Engineer: The target is Protein yippee-like, from Pentapetalae: MGRLFLVTLEGKIYSCKHCKTHLALCDDIVSKSFHCRHGKAYLFSKVANVTVGVKEDRMMMTGLHTVADIFCVKCGSIVGWTYETAHEKNQKYKEGKSVLERFKLSGPDGSSYWVSHEAQIIRSEQEEV

The starting nanobody, numbered sequentially, is: QVQLVESGGGLVQPGGSLRLSCAASGFTFTDYSMNWVRQPPGKGLEWVSGINVLTGYPTYADSVEGRFTIIRDNDKKMVYLQMTSLKTEDTAVYYCARYPYSPSLGGGYHEGQGTQVTVSS

Structure prediction before any mutation:
Amino acid sequence: MGRLFLVTLEGKIYSCKHCKTHLALCDDIVSKSFHCRHGKAYLFSKVANVTVGVKEDRMMMTGLHTVADIFCVKCGSIVGWTYETAHEKNQKYKEGKSVLERFKLSGPDGSSYWVSHEAQIIRSEQEEV
Amino acid sequence: QVQLVESGGGLVQPGGSLRLSCAASGFTFTDYSMNWVRQPPGKGLEWVSGINVLTGYPTYADSVEGRFTIIRDNDKKMVYLQMTSLKTEDTAVYYCARYPYSPSLGGGYHEGQGTQVTVSS
Repeated sequence: MGRLFLVTLEGKIYSCKHCKTHLALCDDIVSKSFHCRHGKAYLFSKVANVTVGVKEDRMMMTGLHTVADIFCVKCGSIVGWTYETAHEKNQKYKEGKSVLERFKLSGPDGSSYWVSHEAQIIRSEQEEV
Repeated sequence: QVQLVESGGGLVQPGGSLRLSCAASGFTFTDYSMNWVRQPPGKGLEWVSGINVLTGYPTYADSVEGRFTIIRDNDKKMVYLQMTSLKTEDTAVYYCARYPYSPSLGGGYHEGQGTQVTVSS
């Protein structure tokens, strides 16, 4: 059985909405252009304080990916997923990176994300960019 | 038939102690992260404590660490919250909540109906 190790991030951070565990730095955002069923999602080069679920293949708007869901290490809330494999050549930049769903996060100033009506209509059936 | 039933709330003086219980039924208890969340008067839900099913470790919000202890009893399908050194800011409705470890598992987030804790002189 492993020991729980928590990393304290310094700077502008995104935290778990429920338990406020630090999850990622603003400076590690690779893309803010991802959208999922619940609105915006951000691709990060690295995330902290998550546990990784089982790997599974998912057919996404951008092709087949092998991903695993990721969970806040403290409360167990699902916060996004990590990319193991992207099968399309133009999608391989995602491999080893993680998506956090903005709706699951508190922002650096404690702000919550609200899905706009227009974004919700446009992106409601997409899982990612 | 997922049920989470909280009990053990009440009126207590500052500095006092109280133990909350949560009885779980209708699901495979050991497959879920179990948490306590609370709603203070006029405020939103605030996470208090949890046991992530993937790590097995108890964790706490900073505001309660050292004062509260979460206990999970898999044999009895119970979760407890032992509260000590209670403060007036601990006044809230306390909910037992389950979080799935995978969205592909049947069943999702659930919470019970809650139990009121009032810390007042």

Analyst: Every structure and binding effect here is a computed prediction, not a measurement.

Engineer: The first mutant is T55N in the binder's CDR2, where threonine only grazes target T51 and V73. What happens?

Analyst: Predicted affinity is higher, and this becomes the baseline. The pose shifts, and N55 hydrogen-bonds to the target's V73 backbone. The amide probably reaches a partner that the shorter hydroxyl cannot.

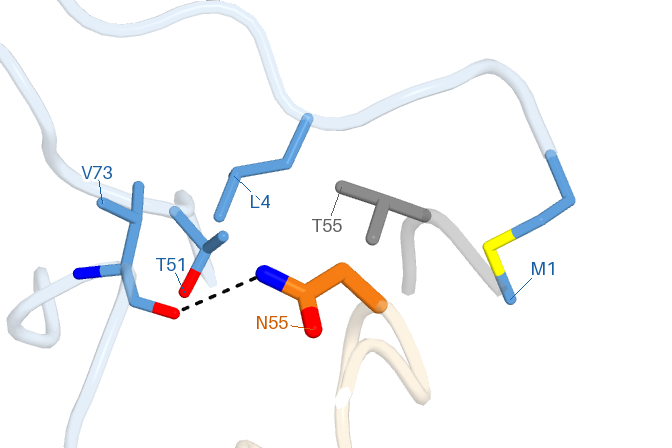
T55N, with the old side chain gray, the new one orange, and target M1, L4, T51 and V73 blue. Only one of the repeated predictions is pictured each time, with dashes for its possible hydrogen bonds; the text counts only contacts that most of the models share.

Engineer: Nearby, binder N52 hydrogen-bonds to target T51 and the C72 backbone, and rests against V73 and G76. What about N52Y?

Analyst: Predicted affinity is far lower, and no reliable binding arrangement emerges. A bulky ring likely cannot reproduce the compact amide's hydrogen bonds, so N52 stays.

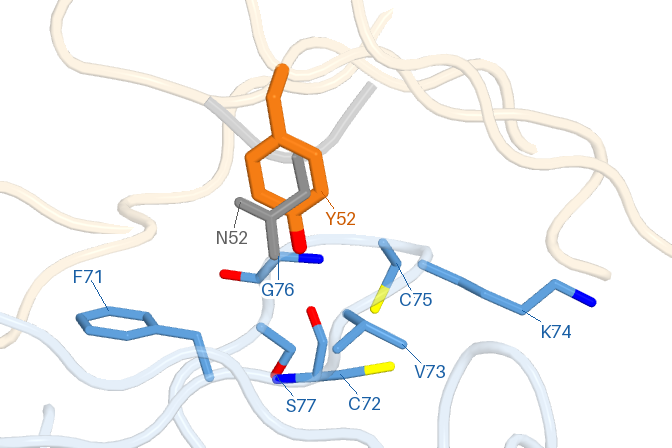
N52Y overlaid on the baseline pose, with target F71 through S77.

Engineer: In CDR3, binder Y99 hydrogen-bonds to target H18 and lies against H18, C75 and S77. How does Y99V fare?

Analyst: It is predicted to destabilize the complex greatly and is dropped. Valine touches target G76 and S77, while binder N35 and V37 pick up contact with H18. That apparently cannot replace tyrosine's broad ring and hydrogen bond.

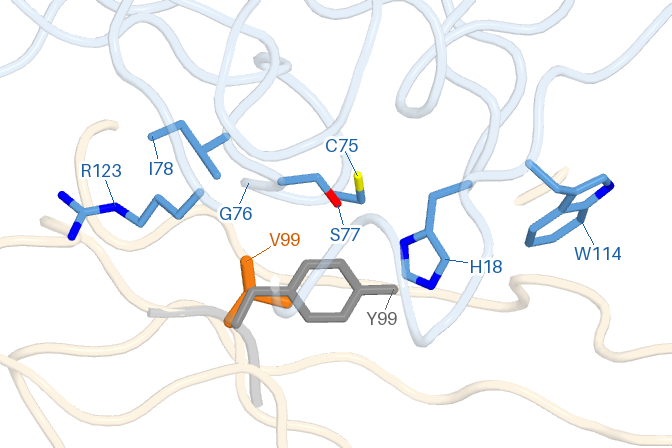
Y99V with target H18 and C75 through I78.

Engineer: And P103R? That CDR3 proline sits against target D69 and I78.

Analyst: The change is predicted to stabilize the complex and joins the baseline. Arginine forms salt bridges with target D69 and E101, hydrogen-bonds to the G80 backbone, and contacts I78 and W81. These gains seem to outweigh the nearby positive charge of target R58 and a lost hydrogen bond between the binder's Y60 backbone and target K74.

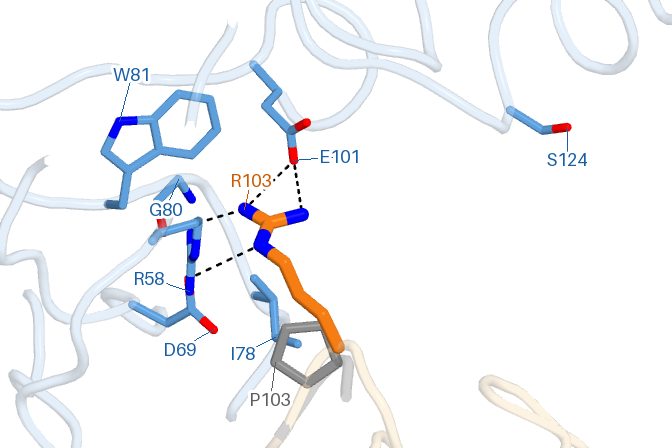
P103R among target R58, D69, I78, G80, W81 and E101.

Engineer: Just past CDR2, binder T59 touches target K74 and hydrogen-bonds to its backbone. What does T59E do?

Analyst: Predicted affinity is much lower, so threonine remains. Glutamate still touches target K74 and forms a salt bridge with R3, while binder N52 and Y60 gain hydrogen bonds. However, the bond to the K74 backbone disappears, as does the one from binder R103 to target G80. Those may be worth more than the new charge pair.

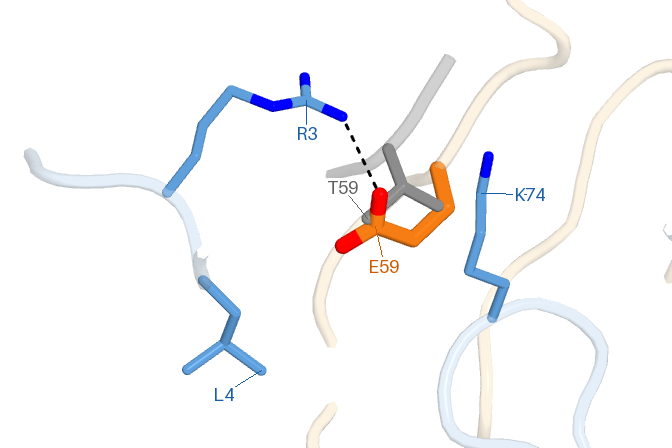
T59E beside target R3, L4 and K74.

Engineer: Suppose binder N55, bonded to the target's V73 backbone, takes the change N55W?

Analyst: That is predicted to destabilize the complex severely, leaving its geometry uncertain. Asparagine stays. Since it beats both threonine and tryptophan, a well-placed amide probably matters more than size.

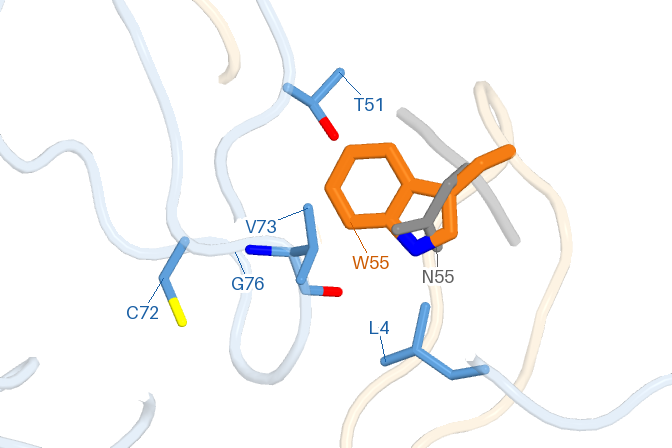
N55W with target L4, T51, C72, V73 and G76.

Engineer: In CDR1, binder S33 only brushes target C75 and G76. How does S33A compare?

Analyst: Predicted affinity is far lower, and the change is set aside. Alanine brushes the same residues, but binder W47 loses contact with target H18, and binder N52 loses its C72 backbone bond and V73 contact. The hydroxyl may help position its neighbours.

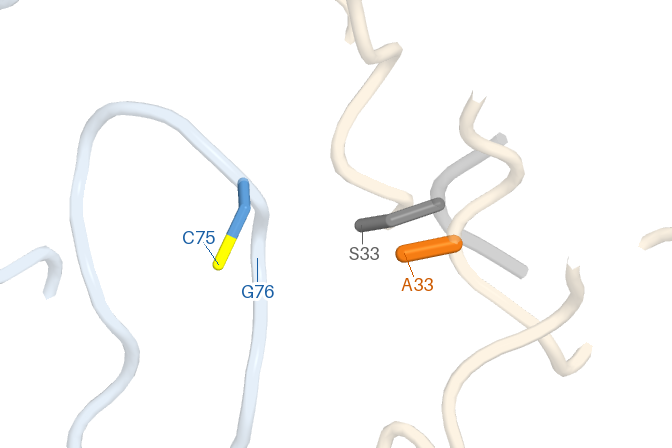
S33A beside target C75 and G76.

Engineer: What about S33V, at that same lightly touching serine?

Analyst: Predicted affinity is again much lower, this time without a dependable pose, so serine is kept. With both a smaller and a larger nonpolar residue losing, the position seems to favor a small polar group.

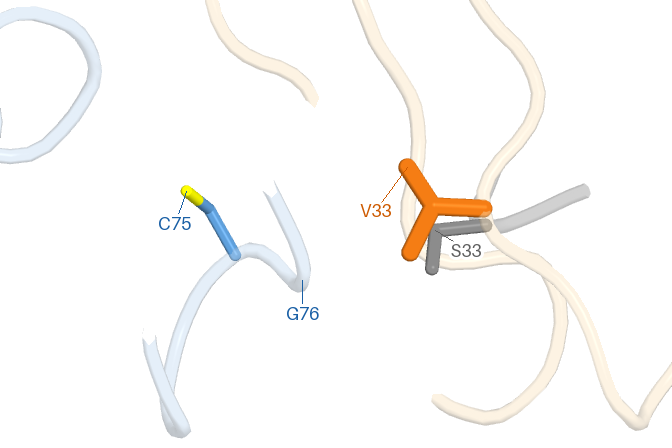
S33V beside target C75 and G76.

Engineer: Back in CDR3, binder Y101 leans on target F71. What comes of Y101L?

Analyst: This mutant has higher predicted affinity and becomes the baseline. Leucine leans on F71 too. It may fit that hydrophobic ring more comfortably, though the contacts alone don't explain the gain.

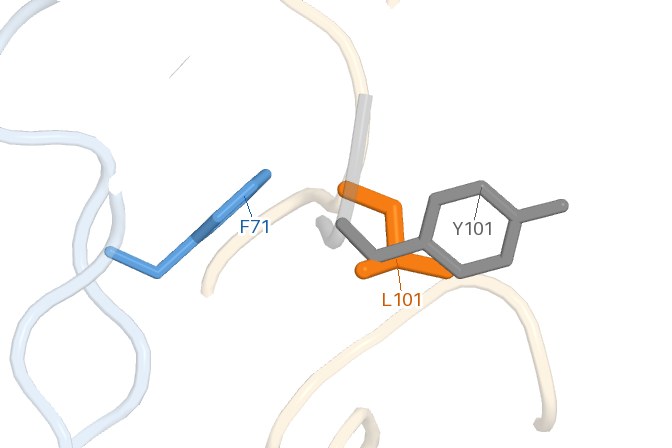
Y101L next to target F71.

Engineer: Further along that loop, binder L105 has no consistent contact with the target. Does L105H matter?

Analyst: It is predicted to destabilize the complex strongly, so leucine stays. Histidine finds no consistent partner either, but the pose moves. The binder's R103 backbone gains a hydrogen bond to target D69, while binder S33 and L101 lose their packing against target G76 and F71, respectively. A backbone bond between binder N52 and target K74 also goes. Leucine may therefore support the loop's shape.

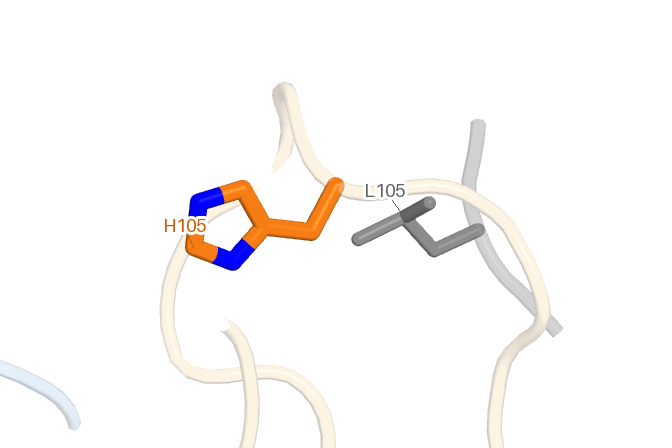
L105H, with the earlier binder overlaid on the new pose and no target residue close enough to draw.

Engineer: Binder P100, also in CDR3, skims target F71, G76 and I78. What about P100Y?

Analyst: Predicted affinity is far lower, and the binder cannot be placed with confidence. Proline is retained. Its rigid ring plausibly organizes the loop between binder Y99 and L101.

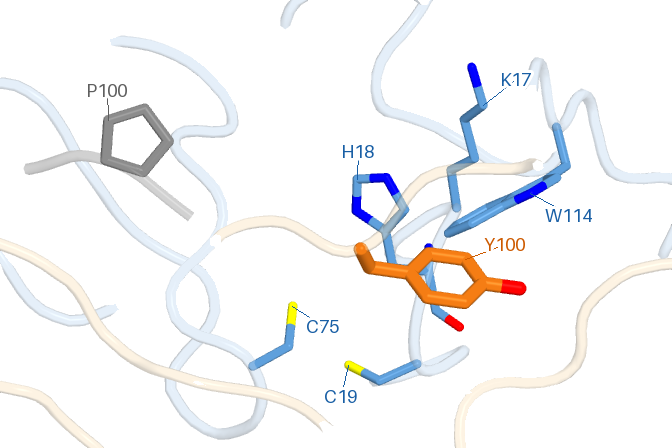
P100Y overlaid on the baseline pose, with target K17, H18, C19, C75 and W114.

Engineer: Binder R103 pairs with target D69 and E101 near R58, touches I78 and bonds to the G80 backbone. How does R103F do?

Analyst: It is predicted to destabilize the complex greatly, with no trustworthy pose, so arginine stays. Phenylalanine offers neither charge nor side-chain hydrogen bonds. Arginine's advantage over proline as well suggests that this acidic patch rewards those features.

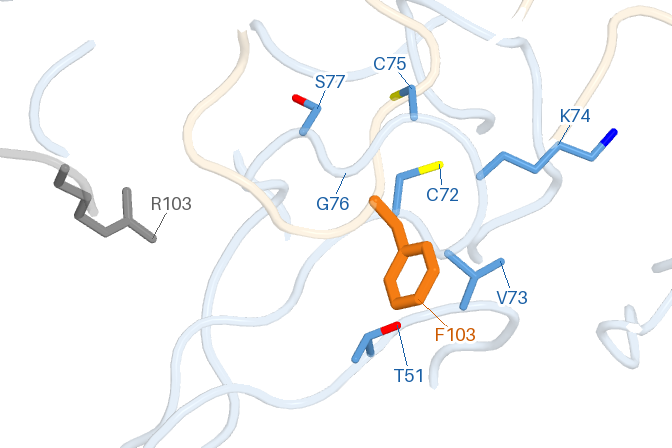
R103F overlaid on the baseline pose, with target T51 and C72 through S77.

Engineer: At the start of CDR2, binder I51 has only glancing contact with target K74. And I51V?

Analyst: Predicted affinity is much lower, the placement is uncertain, and isoleucine remains. So faint a contact doesn't explain this. The missing methyl group might disturb the nanobody's own packing beneath the loop.

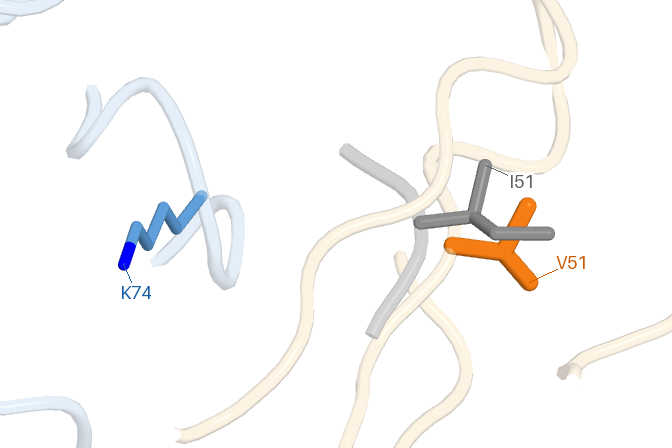
I51V overlaid on the baseline pose, with target K74.

Engineer: At the edge of CDR1, binder N35 touches target C75 and hydrogen-bonds to its backbone. What does N35V give?

Analyst: Far lower predicted affinity and no well-defined complex, so the baseline holds. Valine's side chain cannot make that hydrogen bond, which is a likely cause.

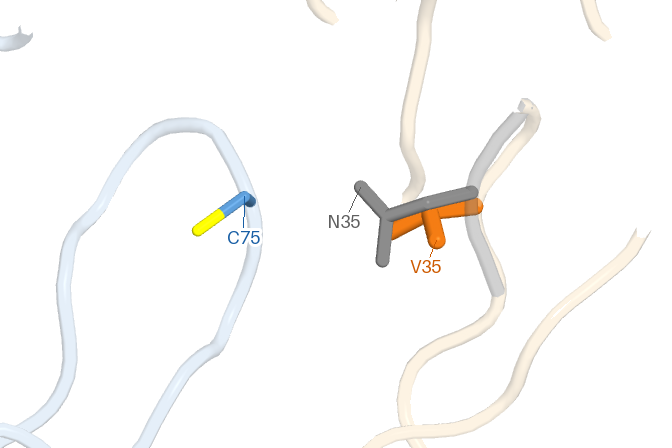
N35V beside target C75.

Engineer: And N35Y, replacing the same asparagine bonded to target C75?

Analyst: That too is predicted to destabilize the complex severely, and it is dropped. No convincing pose appears. Tyrosine can hydrogen-bond, but its hydroxyl lies much farther out, so the position probably needs both polarity and short reach.

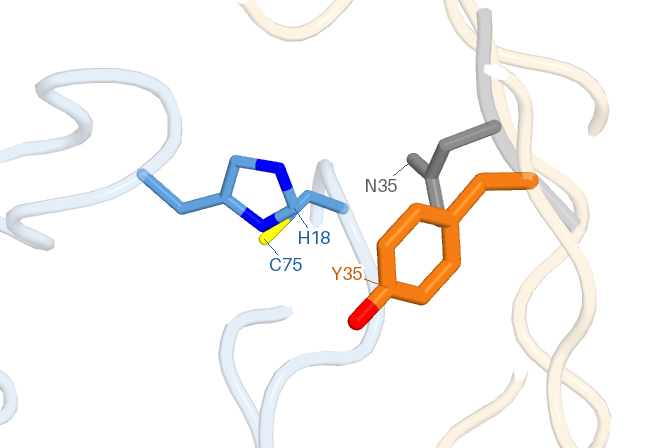
N35Y with target H18 and C75.

Engineer: Which design is best overall?

Analyst: The one carrying T55N, Y101L and P103R, with far higher predicted affinity than the start: QVQLVESGGGLVQPGGSLRLSCAASGFTFTDYSMNWVRQPPGKGLEWVSGINVLNGYPTYADSVEGRFTIIRDNDKKMVYLQMTSLKTEDTAVYYCARYPLSRSLGGGYHEGQGTQVTVSS

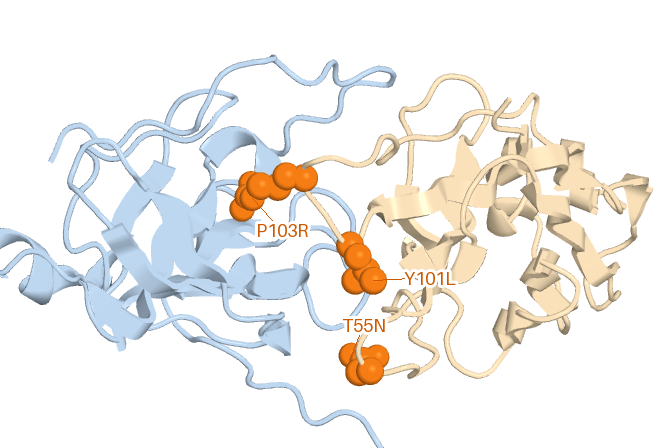
The whole final complex, with the target pale blue, the binder pale orange and side chains that differ from the start as orange spheres.

Engineer: So what does this target want from a binder?

Analyst: The predictions favor compact polar side chains that hydrogen-bond to the target backbone from C72 to C75, as binder N35, N52, N55 and T59 do. They also favor arginine at binder position 103, facing target D69 and E101.

Around those bonds, binder W47 and Y99 lay aromatic rings against target H18 and C75, binder L54 and L101 cover target F71, and binder Y57 meets target G2 and L4. No mutant tests W47, L54 or Y57, so their roles rest on modelled contacts alone.

The predictions argue against bulky rings at binder positions 35, 52 and 55, glutamate at 59, valine at 99 and a nonpolar residue at 103. They also favor keeping binder S33, I51, P100 and L105, which touch the target little but may hold the binding loops in shape.